# Exploring the interface between a nanobody and a MarR family regulator

The starting design is a 126-residue nanobody modelled against a DNA-binding MarR family transcriptional regulator from Actinomycetes. All structures and binding effects described here are predicted, and none has been measured.

Target sequence: MTEPGTGGPADPLGAPSDAAAEDEAFDELVHAPLRLRTCALLDQAHDVRFAVLQEVLGVSASVLSKHVSALGRAGYVTVGKHWADQRTRTTVRLTPAGRRAYRAHVAALRAIVGEG

Starting nanobody: EVQLVESGGGLVQPGGSLRLSCAASGFTFTPLDSIHWVRRAPGKGEELVARIWIFQGRTYYADSVKGRFTISADISKNTAYLQMNSLRVEDTAVYYCARVNYALNDDDYGDPDVHWGQGTLVTVSS

A model of the two together, with the target as the first chain:
């Protein structure tokens, strides 16, 4: 732990822990606004239903599907279709590679923002 | 432990107003949380009255209450509200709040986690 001193002046170029110790990799695909928000939601769970992502993000199924497909082509998400309790449910999850890419992207953003 | 406590119910005349509160404890809201108000009236089943996505502010209202009821939340107080205006005798019911969390576990496609309050009675007398 440390106060401002650890993360903080935490703003520096090459900030101690974030820049030096962690994988940091800015990812253009993840950075698109809707894809970034989608990854942030998916990182909070093992799976999230596609319909829930639509509701939370406030977008149409076609818009969300386009962006989920883009993440899928990069190997960052998988889509599952499952029959349960009288219905088909579509879920989305980050793959291990996708979760690593998202978290590395966040780390890169923190280094940029904290160093400014 | 997740707990929800409703308050604000009571007896009111038709055309009156009440404000229900749903105070939550034992968890921090996440972007995958919603709060639902559900009512159960005599002779009827459960009716979803209103829902709010806590972080996004996106709401839903049953047709029976649109324009009269307003759902809201104060994340800093961990509390959701239901403002009920222009009350009618048909609004008489026990009102429950529920927290629904849509983060699914890796072991299956179970339903979302749901936690219910104990309910608060609203009586609109003619």
């Amino acid at each position: 732990m440390t106060e401002p001193g650890t993360g903080g002046p935490a703003d520096p170029l090459g900030a101690p822990s974030d820049a030096a110790a962690e994988d940091e990799a800015f990812d253009e695909l993840v950075h698109a606004p809707l894809r970034l928000r989608t990854c942030a939601l998916l990182d909070q769970a093992h799976d999230v239903r596609f319909a829930v992502l639509q509701e939370v993000l406030g977008v149409s199924a076609s818009v969300l599907s386009k962006h989920v497909s883009a993440l899928g082509r990069a190997g960052y998400v998988t889509v599952g279709k499952h029959w349960a309790d009288q219905r088909t449910r579509t879920t989305v999850r980050l793959t291990p590679a996708g979760r690593r890419a998202y978290r590395a992207h966040v780390a890169a953003l923190r280094a940029i923002v904290g160093e400014g | 432990e997740v707990q929800l406590v409703e308050s604000g119910g009571g007896l009111v005349q038709p055309g009156g107003s009440l404000r229900l509160s749903c105070a939550a404890s034992g968890f921090t809201f996440t972007p995958l949380d919603s709060i639902h108000w559900v009512r159960r009236a005599p002779g009827k089943g459960e009716e979803l009255v209103a829902r709010i996505w806590i972080f996004q502010g996106r709401t839903y209202y049953a047709d029976s209450v649109k324009g009269r009821f307003t759902i809201s939340a104060d994340i800093s107080k961990n509390t959701a509200y239901l403002q009920m205006n222009s009350l009618r005798v048909e609004d008489t019911a026990v009102y429950y709040c529920a927290r629904v969390n849509y983060a699914l576990n890796d072991d299956d496609y179970g339903d979302p986690d749901v936690h219910w309050g104990q309910g608060t009675l609203v009586t609109v007398s003619s």

Residues are numbered sequentially along each chain, without an antibody numbering scheme. In CDR1, Pro31 rests on target Gln44, and Leu32 on target Leu41 and Val48. In CDR2, Arg51, Trp53, Gln56 and Arg58 gather around the target helix bearing Val52, Glu55 and Val56. CDR3 follows the target loop from Ala45 to Asp47 and also reaches target Val52, His82 and Arg89.

Each variant is made from, and compared with, the best design so far, called the current lead.

## Variant 1: Trp53 to Arg, Leu104 to Ile

Predicted binding is far weaker than for the starting design. Trp53 originally lies against target Val52, Glu55 and Val56, while Leu104 hydrogen bonds through its backbone to target His46 and Asp47. The variant cannot be placed reliably, perhaps because charged arginine covers the valines poorly.

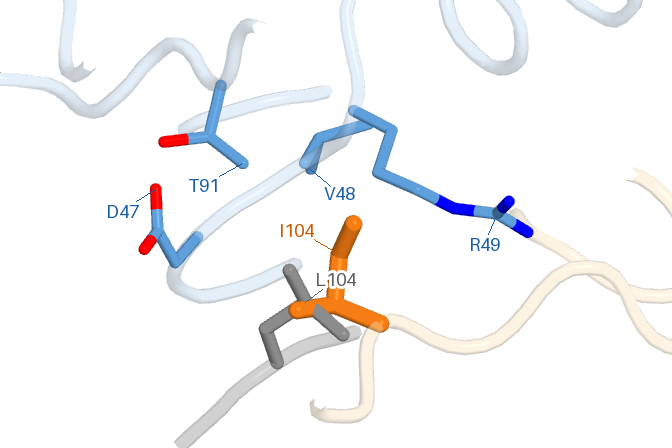
Leu104 to Ile, with the old side chain in gray, the new one in orange, and target Asp47, Val48, Arg49 and Thr91 in blue. These views use one predicted model apiece and draw its polar contacts as dashes; only those that persist from model to model count as bonds in the text.

## Variant 2: Trp53 to Arg, Gln56 to Val

This pair comes out far behind in the prediction. Both original residues touch target Val56, and no dependable binding arrangement emerges without them. Valine could suit that nonpolar neighbour, so suspicion falls on the repeated loss of tryptophan, although neither mutation is tested alone.

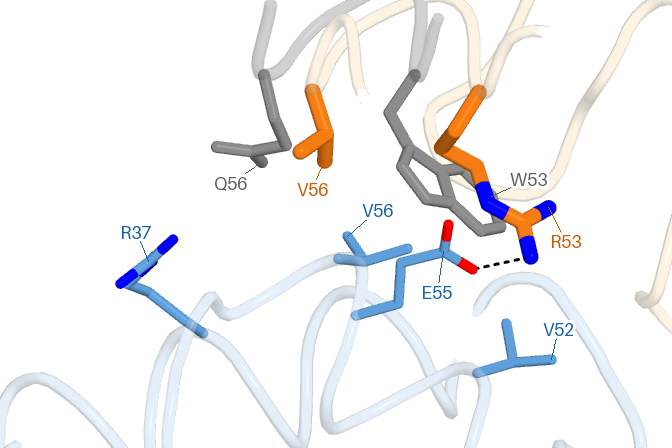
Trp53 to Arg and Gln56 to Val beside target Arg37, Val52, Glu55 and Val56.

## Variant 3: Arg58 to Val, Leu104 to Gly

Predicted binding is improved, and this variant becomes the current lead. Arg58's hydrogen bond to the backbone of target Glu55 gives way to a faint valine contact. Gly104 loses leucine's backbone bonds to target His46 and Asp47, but binder Ala103 gains one to His46. Flexible glycine may let the loop settle differently, though the contacts, mostly losses, do not explain the gain.

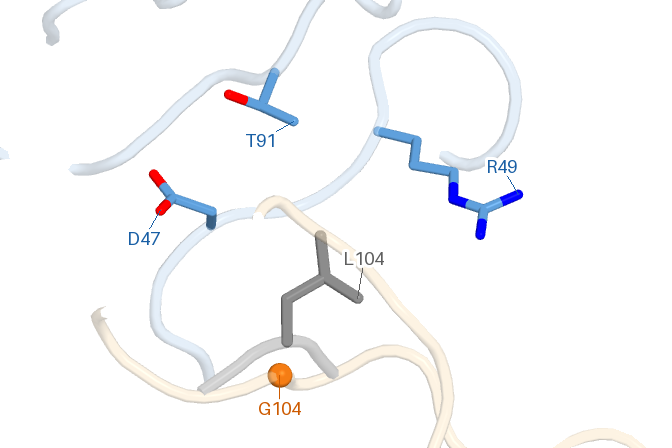
Leu104 to Gly near target Asp47, Arg49 and Thr91.

## Variant 4: Leu32 to Trp, Gly104 to Ser

The predicted effect is negative. Trp32 keeps leucine's partners, adds target Gln44, Ala45 and Val56, and hydrogen bonds to the backbone of target Leu41. Ser104 loses glycine's light touch on target His46. Elsewhere, hydrogen bonds from binder Trp53 to target Glu55 and from binder Ala103 to target His46 disappear. The larger ring may win contacts at its neighbours' expense.

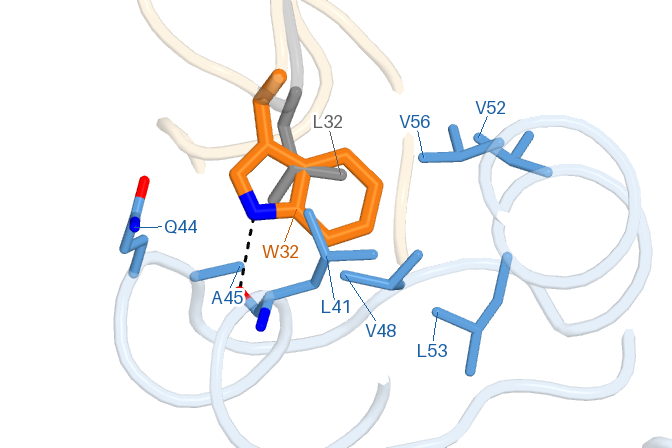
Leu32 to Trp among target residues including Leu41, Gln44, Ala45, Val48 and Val56.

## Variant 5: Arg51 to Ile, Asp111 to Tyr

Predicted affinity is much lower. In the current lead, Arg51 forms a salt bridge with target Glu55, and Asp111 pairs with target Arg49 and Arg89. Neutral replacements cannot supply these attractions, which may be why the variant finds no convincing position on the target.

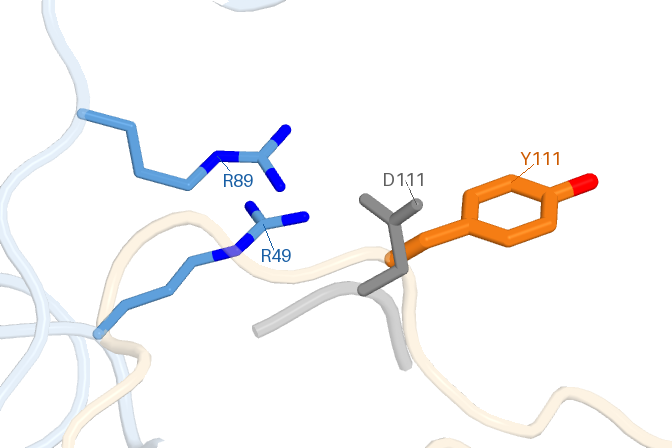
Asp111 to Tyr, overlaid on the earlier design's pose, with target Arg49 and Arg89.

## Variant 6: Pro31 to Leu, Val58 to Arg

This variant comes out ahead in the prediction and becomes the current lead, retaining Gly104. Where proline meets only target Gln44, Leu31 also reaches Ala40 and makes a backbone hydrogen bond to Gln44. Arg58 replaces valine's glancing contact with hydrogen bonds to the backbone of target Glu55, Val56 and Leu57.

Arginine suits the exposed carbonyls at a helix end, which may outweigh its closeness to the target's positive Arg37. Either mutation, or both, could account for the gain.

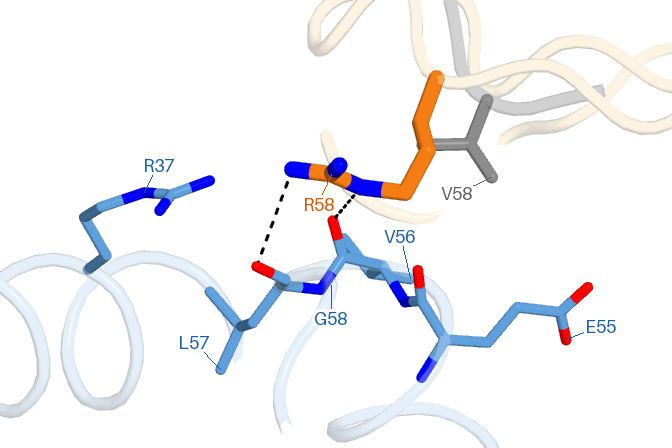
Val58 to Arg with target Arg37, Glu55, Val56, Leu57 and Gly58.

## Variant 7: Arg51 to Val, Asp106 to Lys

Predicted binding is sharply reduced. Arg51's salt bridge to target Glu55 and Asp106's hydrogen bond to target His46 both vanish, and neither replacement keeps a lasting contact. The nanobody shifts on the target, suggesting that one or both polar links help position it.

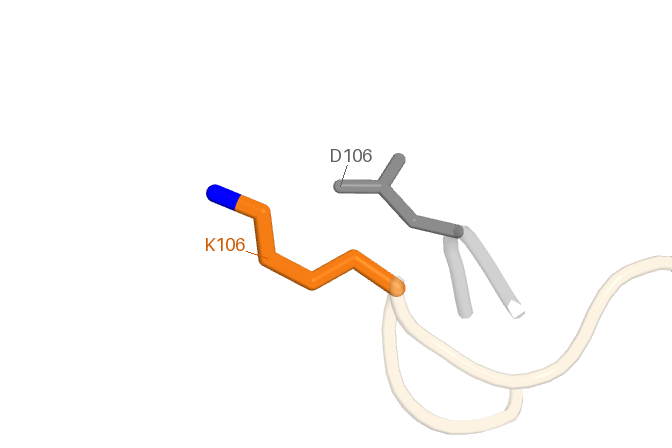
Asp106 to Lys, with the old binder overlaid on the variant's pose and no target residue near enough to draw.

## Variant 8: Trp53 to Arg, Tyr102 to Ile

The prediction puts this pair far behind the current lead. Both aromatic residues lean on target Val52, with Trp53 also covering target Glu55 and Val56. Their replacement leaves no trustworthy model of the complex, plausibly because broad rings shield this helix face better.

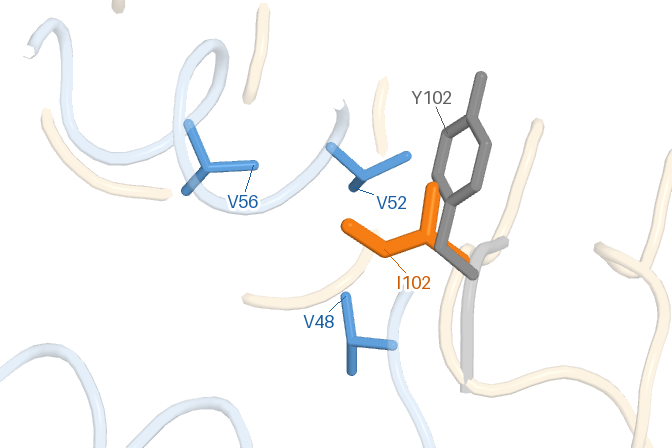
Tyr102 to Ile, superimposed on the earlier pose, near target Val48, Val52 and Val56.

## Variant 9: Gly104 to Leu, Asp113 to Thr

Predicted binding is stronger, and both mutations enter the current lead. Glycine only brushes target His46 and Asp47, whereas Leu104 forms backbone hydrogen bonds with both and rests against target Asp47 and Val48. Leucine may steady the pairing of the two loops.

Binder position 113 has no persistent target contact with either side chain. Removing its charge could still influence the acidic CDR3, so the credit cannot go to leucine alone.

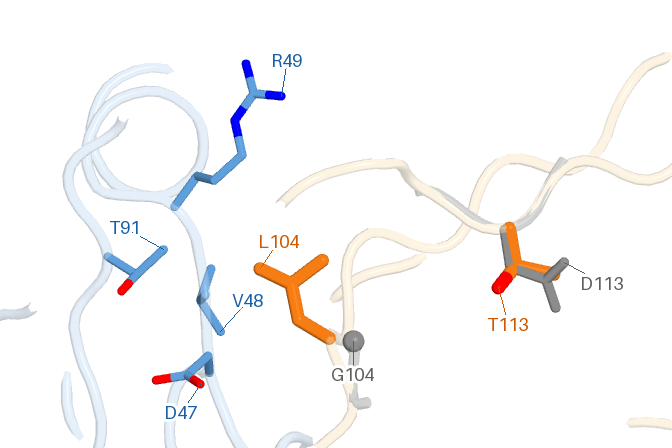
Gly104 to Leu and Asp113 to Thr, shown with target Asp47, Val48, Arg49 and Thr91.

## Variant 10: Thr30 to Tyr, Leu31 to Asn

The predicted effect is strongly negative. Binder position 30 only grazes target Gln44 before and after. Asn31 hydrogen bonds to that glutamine and trades target Ala40 for Leu41, while binder Arg58 loses its bonds to target Val56 and Leu57. A new polar contact apparently need not repay the packing and bonding lost around it.

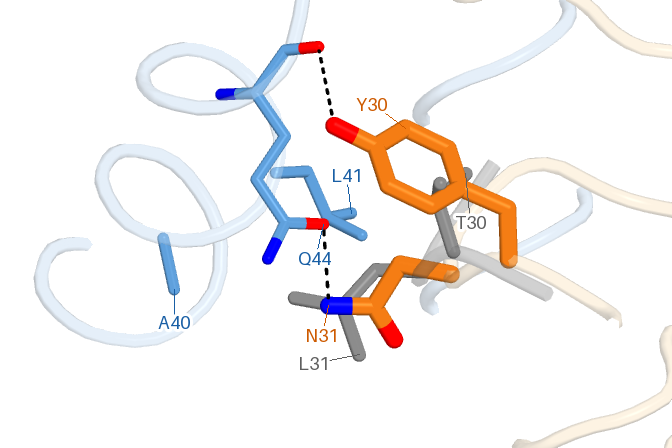
Thr30 to Tyr and Leu31 to Asn beside target Ala40, Leu41 and Gln44.

## Variant 11: Arg58 to Val, Leu104 to Gly

Predicted affinity is lower. Both positions exchange their hydrogen bonds to the target backbone for marginal contacts. The same pair helps in variant 3, but the nanobody now carries Leu31 and Thr113, and its Ala103 gains no compensating bond this time. The effect of a mutation can depend on the surrounding sequence.

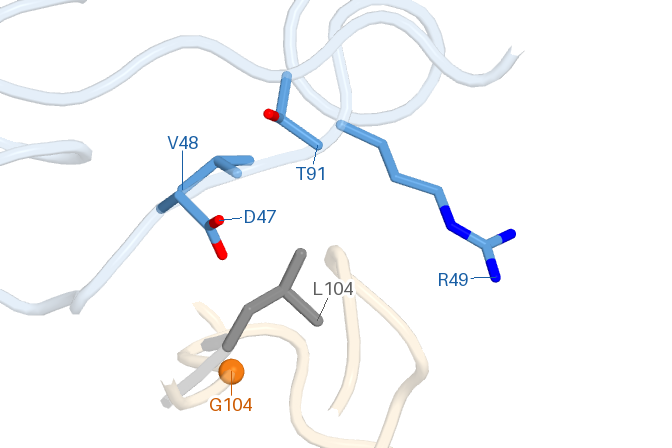
Leu104 to Gly alongside target Asp47, Val48, Arg49 and Thr91.

## Variant 12: Leu31 to Pro, Gly110 to Asp

Binding is predicted to be much weaker. Pro31 keeps target Gln44 but loses Ala40, and binder Leu32 no longer rests on Gln44. Asp110, like glycine, just skims target Arg49, with which binder Asp111 gains a salt bridge. Poorer CDR1 packing or lost glycine flexibility may contribute, but these modest contact changes leave the size of the drop unexplained.

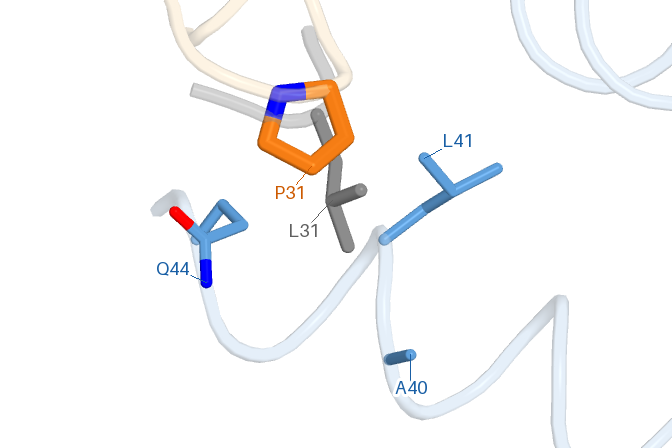
Leu31 to Pro near target Ala40, Leu41 and Gln44.

## Variant 13: Gln56 to Tyr, Asp106 to Tyr

The two tyrosines come out behind in the prediction. Tyr56 keeps glutamine's contact with target Val56 and adds Arg37 and Leu41, while Tyr106 sits against target His46 as aspartate does. The contacts offer no clear cause, and touching more of the target is evidently no guarantee of a better design.

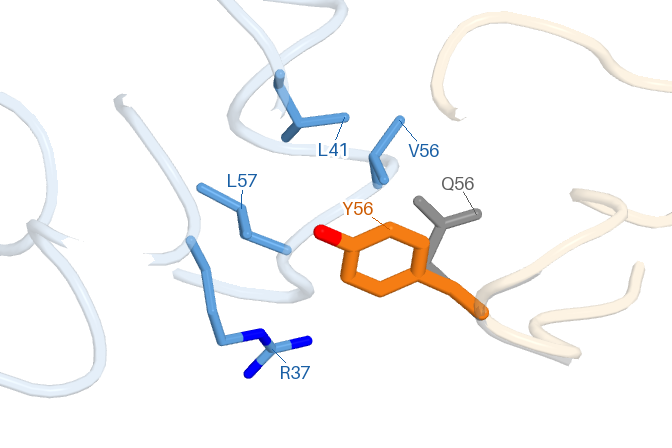
Gln56 to Tyr with target Arg37, Leu41, Val56 and Leu57.

## Variant 14: Leu31 to Pro, Leu104 to Gly

Predicted binding is reduced. Pro31 touches target Leu41 in place of Ala40 and Gln44, and Gly104 gives up the backbone bonds to target His46 and Asp47. Binder Ala103 and Tyr109 gain hydrogen bonds to target His46 and Arg89, respectively, but these seem insufficient to replace the two leucines.

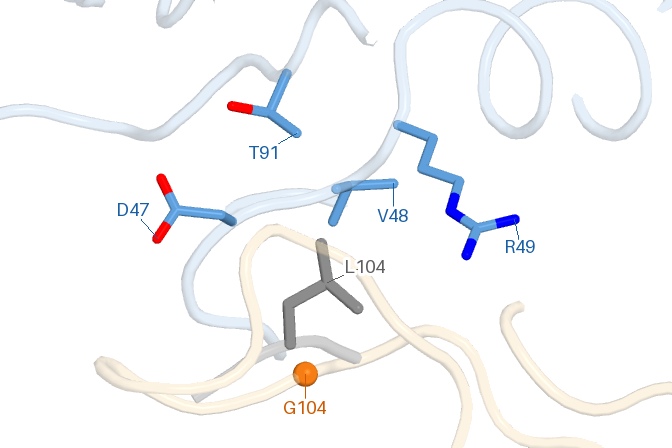
Leu104 to Gly, viewed with target Asp47, Val48, Arg49 and Thr91.

## Variant 15: Arg51 to Ser, Trp53 to Asn

Predicted affinity falls steeply. In the current lead, Arg51 pairs with target Glu55, and Trp53 covers target Glu55 and Val56. The variant's placement is uncertain, but short polar side chains probably reproduce neither the salt bridge nor the broad packing.

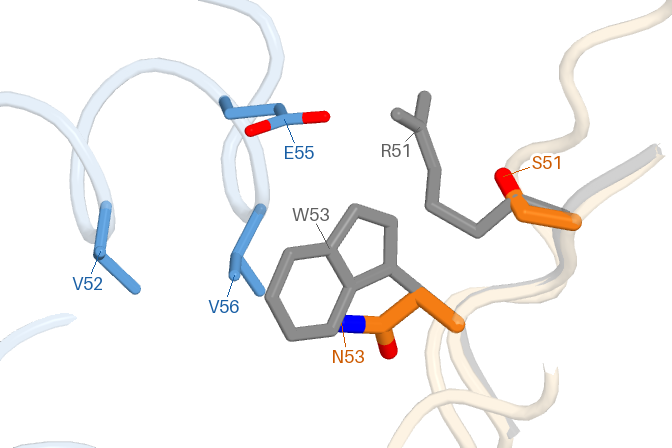
Arg51 to Ser and Trp53 to Asn, laid over the earlier pose, with target Val52, Glu55 and Val56.

## Variant 16: Trp53 to Lys, Ala103 to Gln

These mutations have a large negative predicted effect. They remove the ring lying on target Glu55 and Val56 and enlarge the small residue against target Ala45, and no reliable complex results. Lysine, like arginine, might seem a match for Glu55, yet position 53 appears to need shape more than charge. Glutamine may also crowd the target loop.

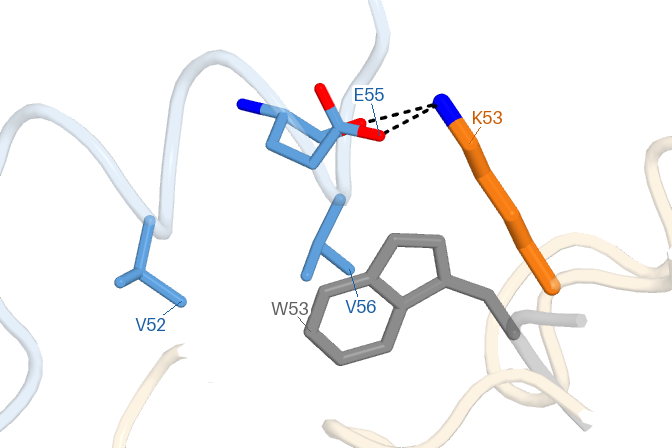
Trp53 to Lys beside target Val52, Glu55 and Val56.

## Variant 17: Leu31 to Asn, Leu32 to Gly

Predicted binding is far weaker, and the current lead stands. Together the leucines cover target Ala40, Leu41, Gln44 and Val48. Asparagine and glycine offer this largely nonpolar patch little hydrophobic surface, a likely reason the variant has no well-defined binding position.

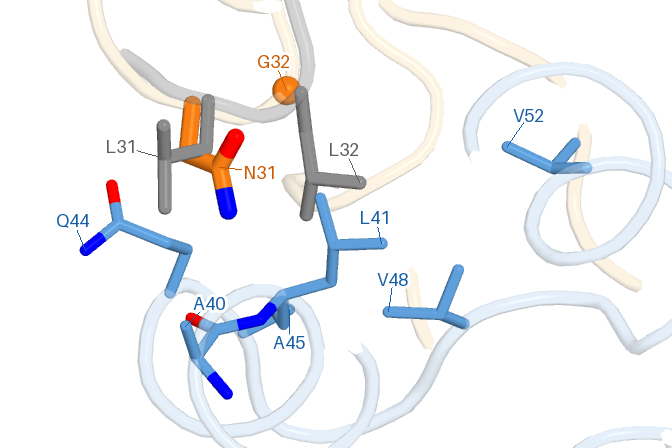
Leu31 to Asn and Leu32 to Gly, overlaid on the earlier pose, with target residues including Ala40, Leu41, Gln44 and Val48.

## The final design

Variant 9 is the best overall, with much stronger predicted binding than the start. Because Arg58 and Leu104 are restored along the way, its only net mutations are Pro31 to Leu and Asp113 to Thr. Its interface is modelled with confidence.

Final nanobody: EVQLVESGGGLVQPGGSLRLSCAASGFTFTLLDSIHWVRRAPGKGEELVARIWIFQGRTYYADSVKGRFTISADISKNTAYLQMNSLRVEDTAVYYCARVNYALNDDDYGDPTVHWGQGTLVTVSS

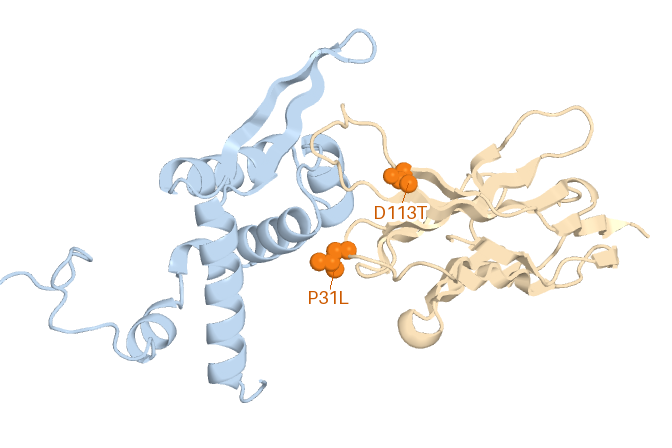
The whole final complex, with the target in pale blue, the nanobody in pale orange, and its changed side chains, Leu31 and Thr113, as orange spheres.

## What this target wants from a binder

The predictions favor leucines at binder positions 31 and 32, covering the patch around target Ala40, Leu41 and Val48. Against the helix bearing target Glu55, they favor positive Arg51 for the salt bridge and aromatic Trp53 for packing. In the final sequence, they also prefer Arg58 bonding to the backbone at that helix's end, and Leu104 lying along target His46 to Val48.

Aromatic Tyr102, small Ala103, and polar Gln56 and Asp106 complete the binder's contact surface, while any contribution from its Thr113 is probably indirect. Since every variant changes two residues, these individual preferences remain inferences.

The predictions argue most consistently against replacing binder Arg51 with a neutral residue or Trp53 with a charged or small polar one. They also disfavor variants that put proline or asparagine in place of Leu31, or glycine in place of Leu32. Extra aromatic bulk at binder positions 32 and 56 calls for caution too, because it reaches more of the target in variants whose predicted binding is weaker.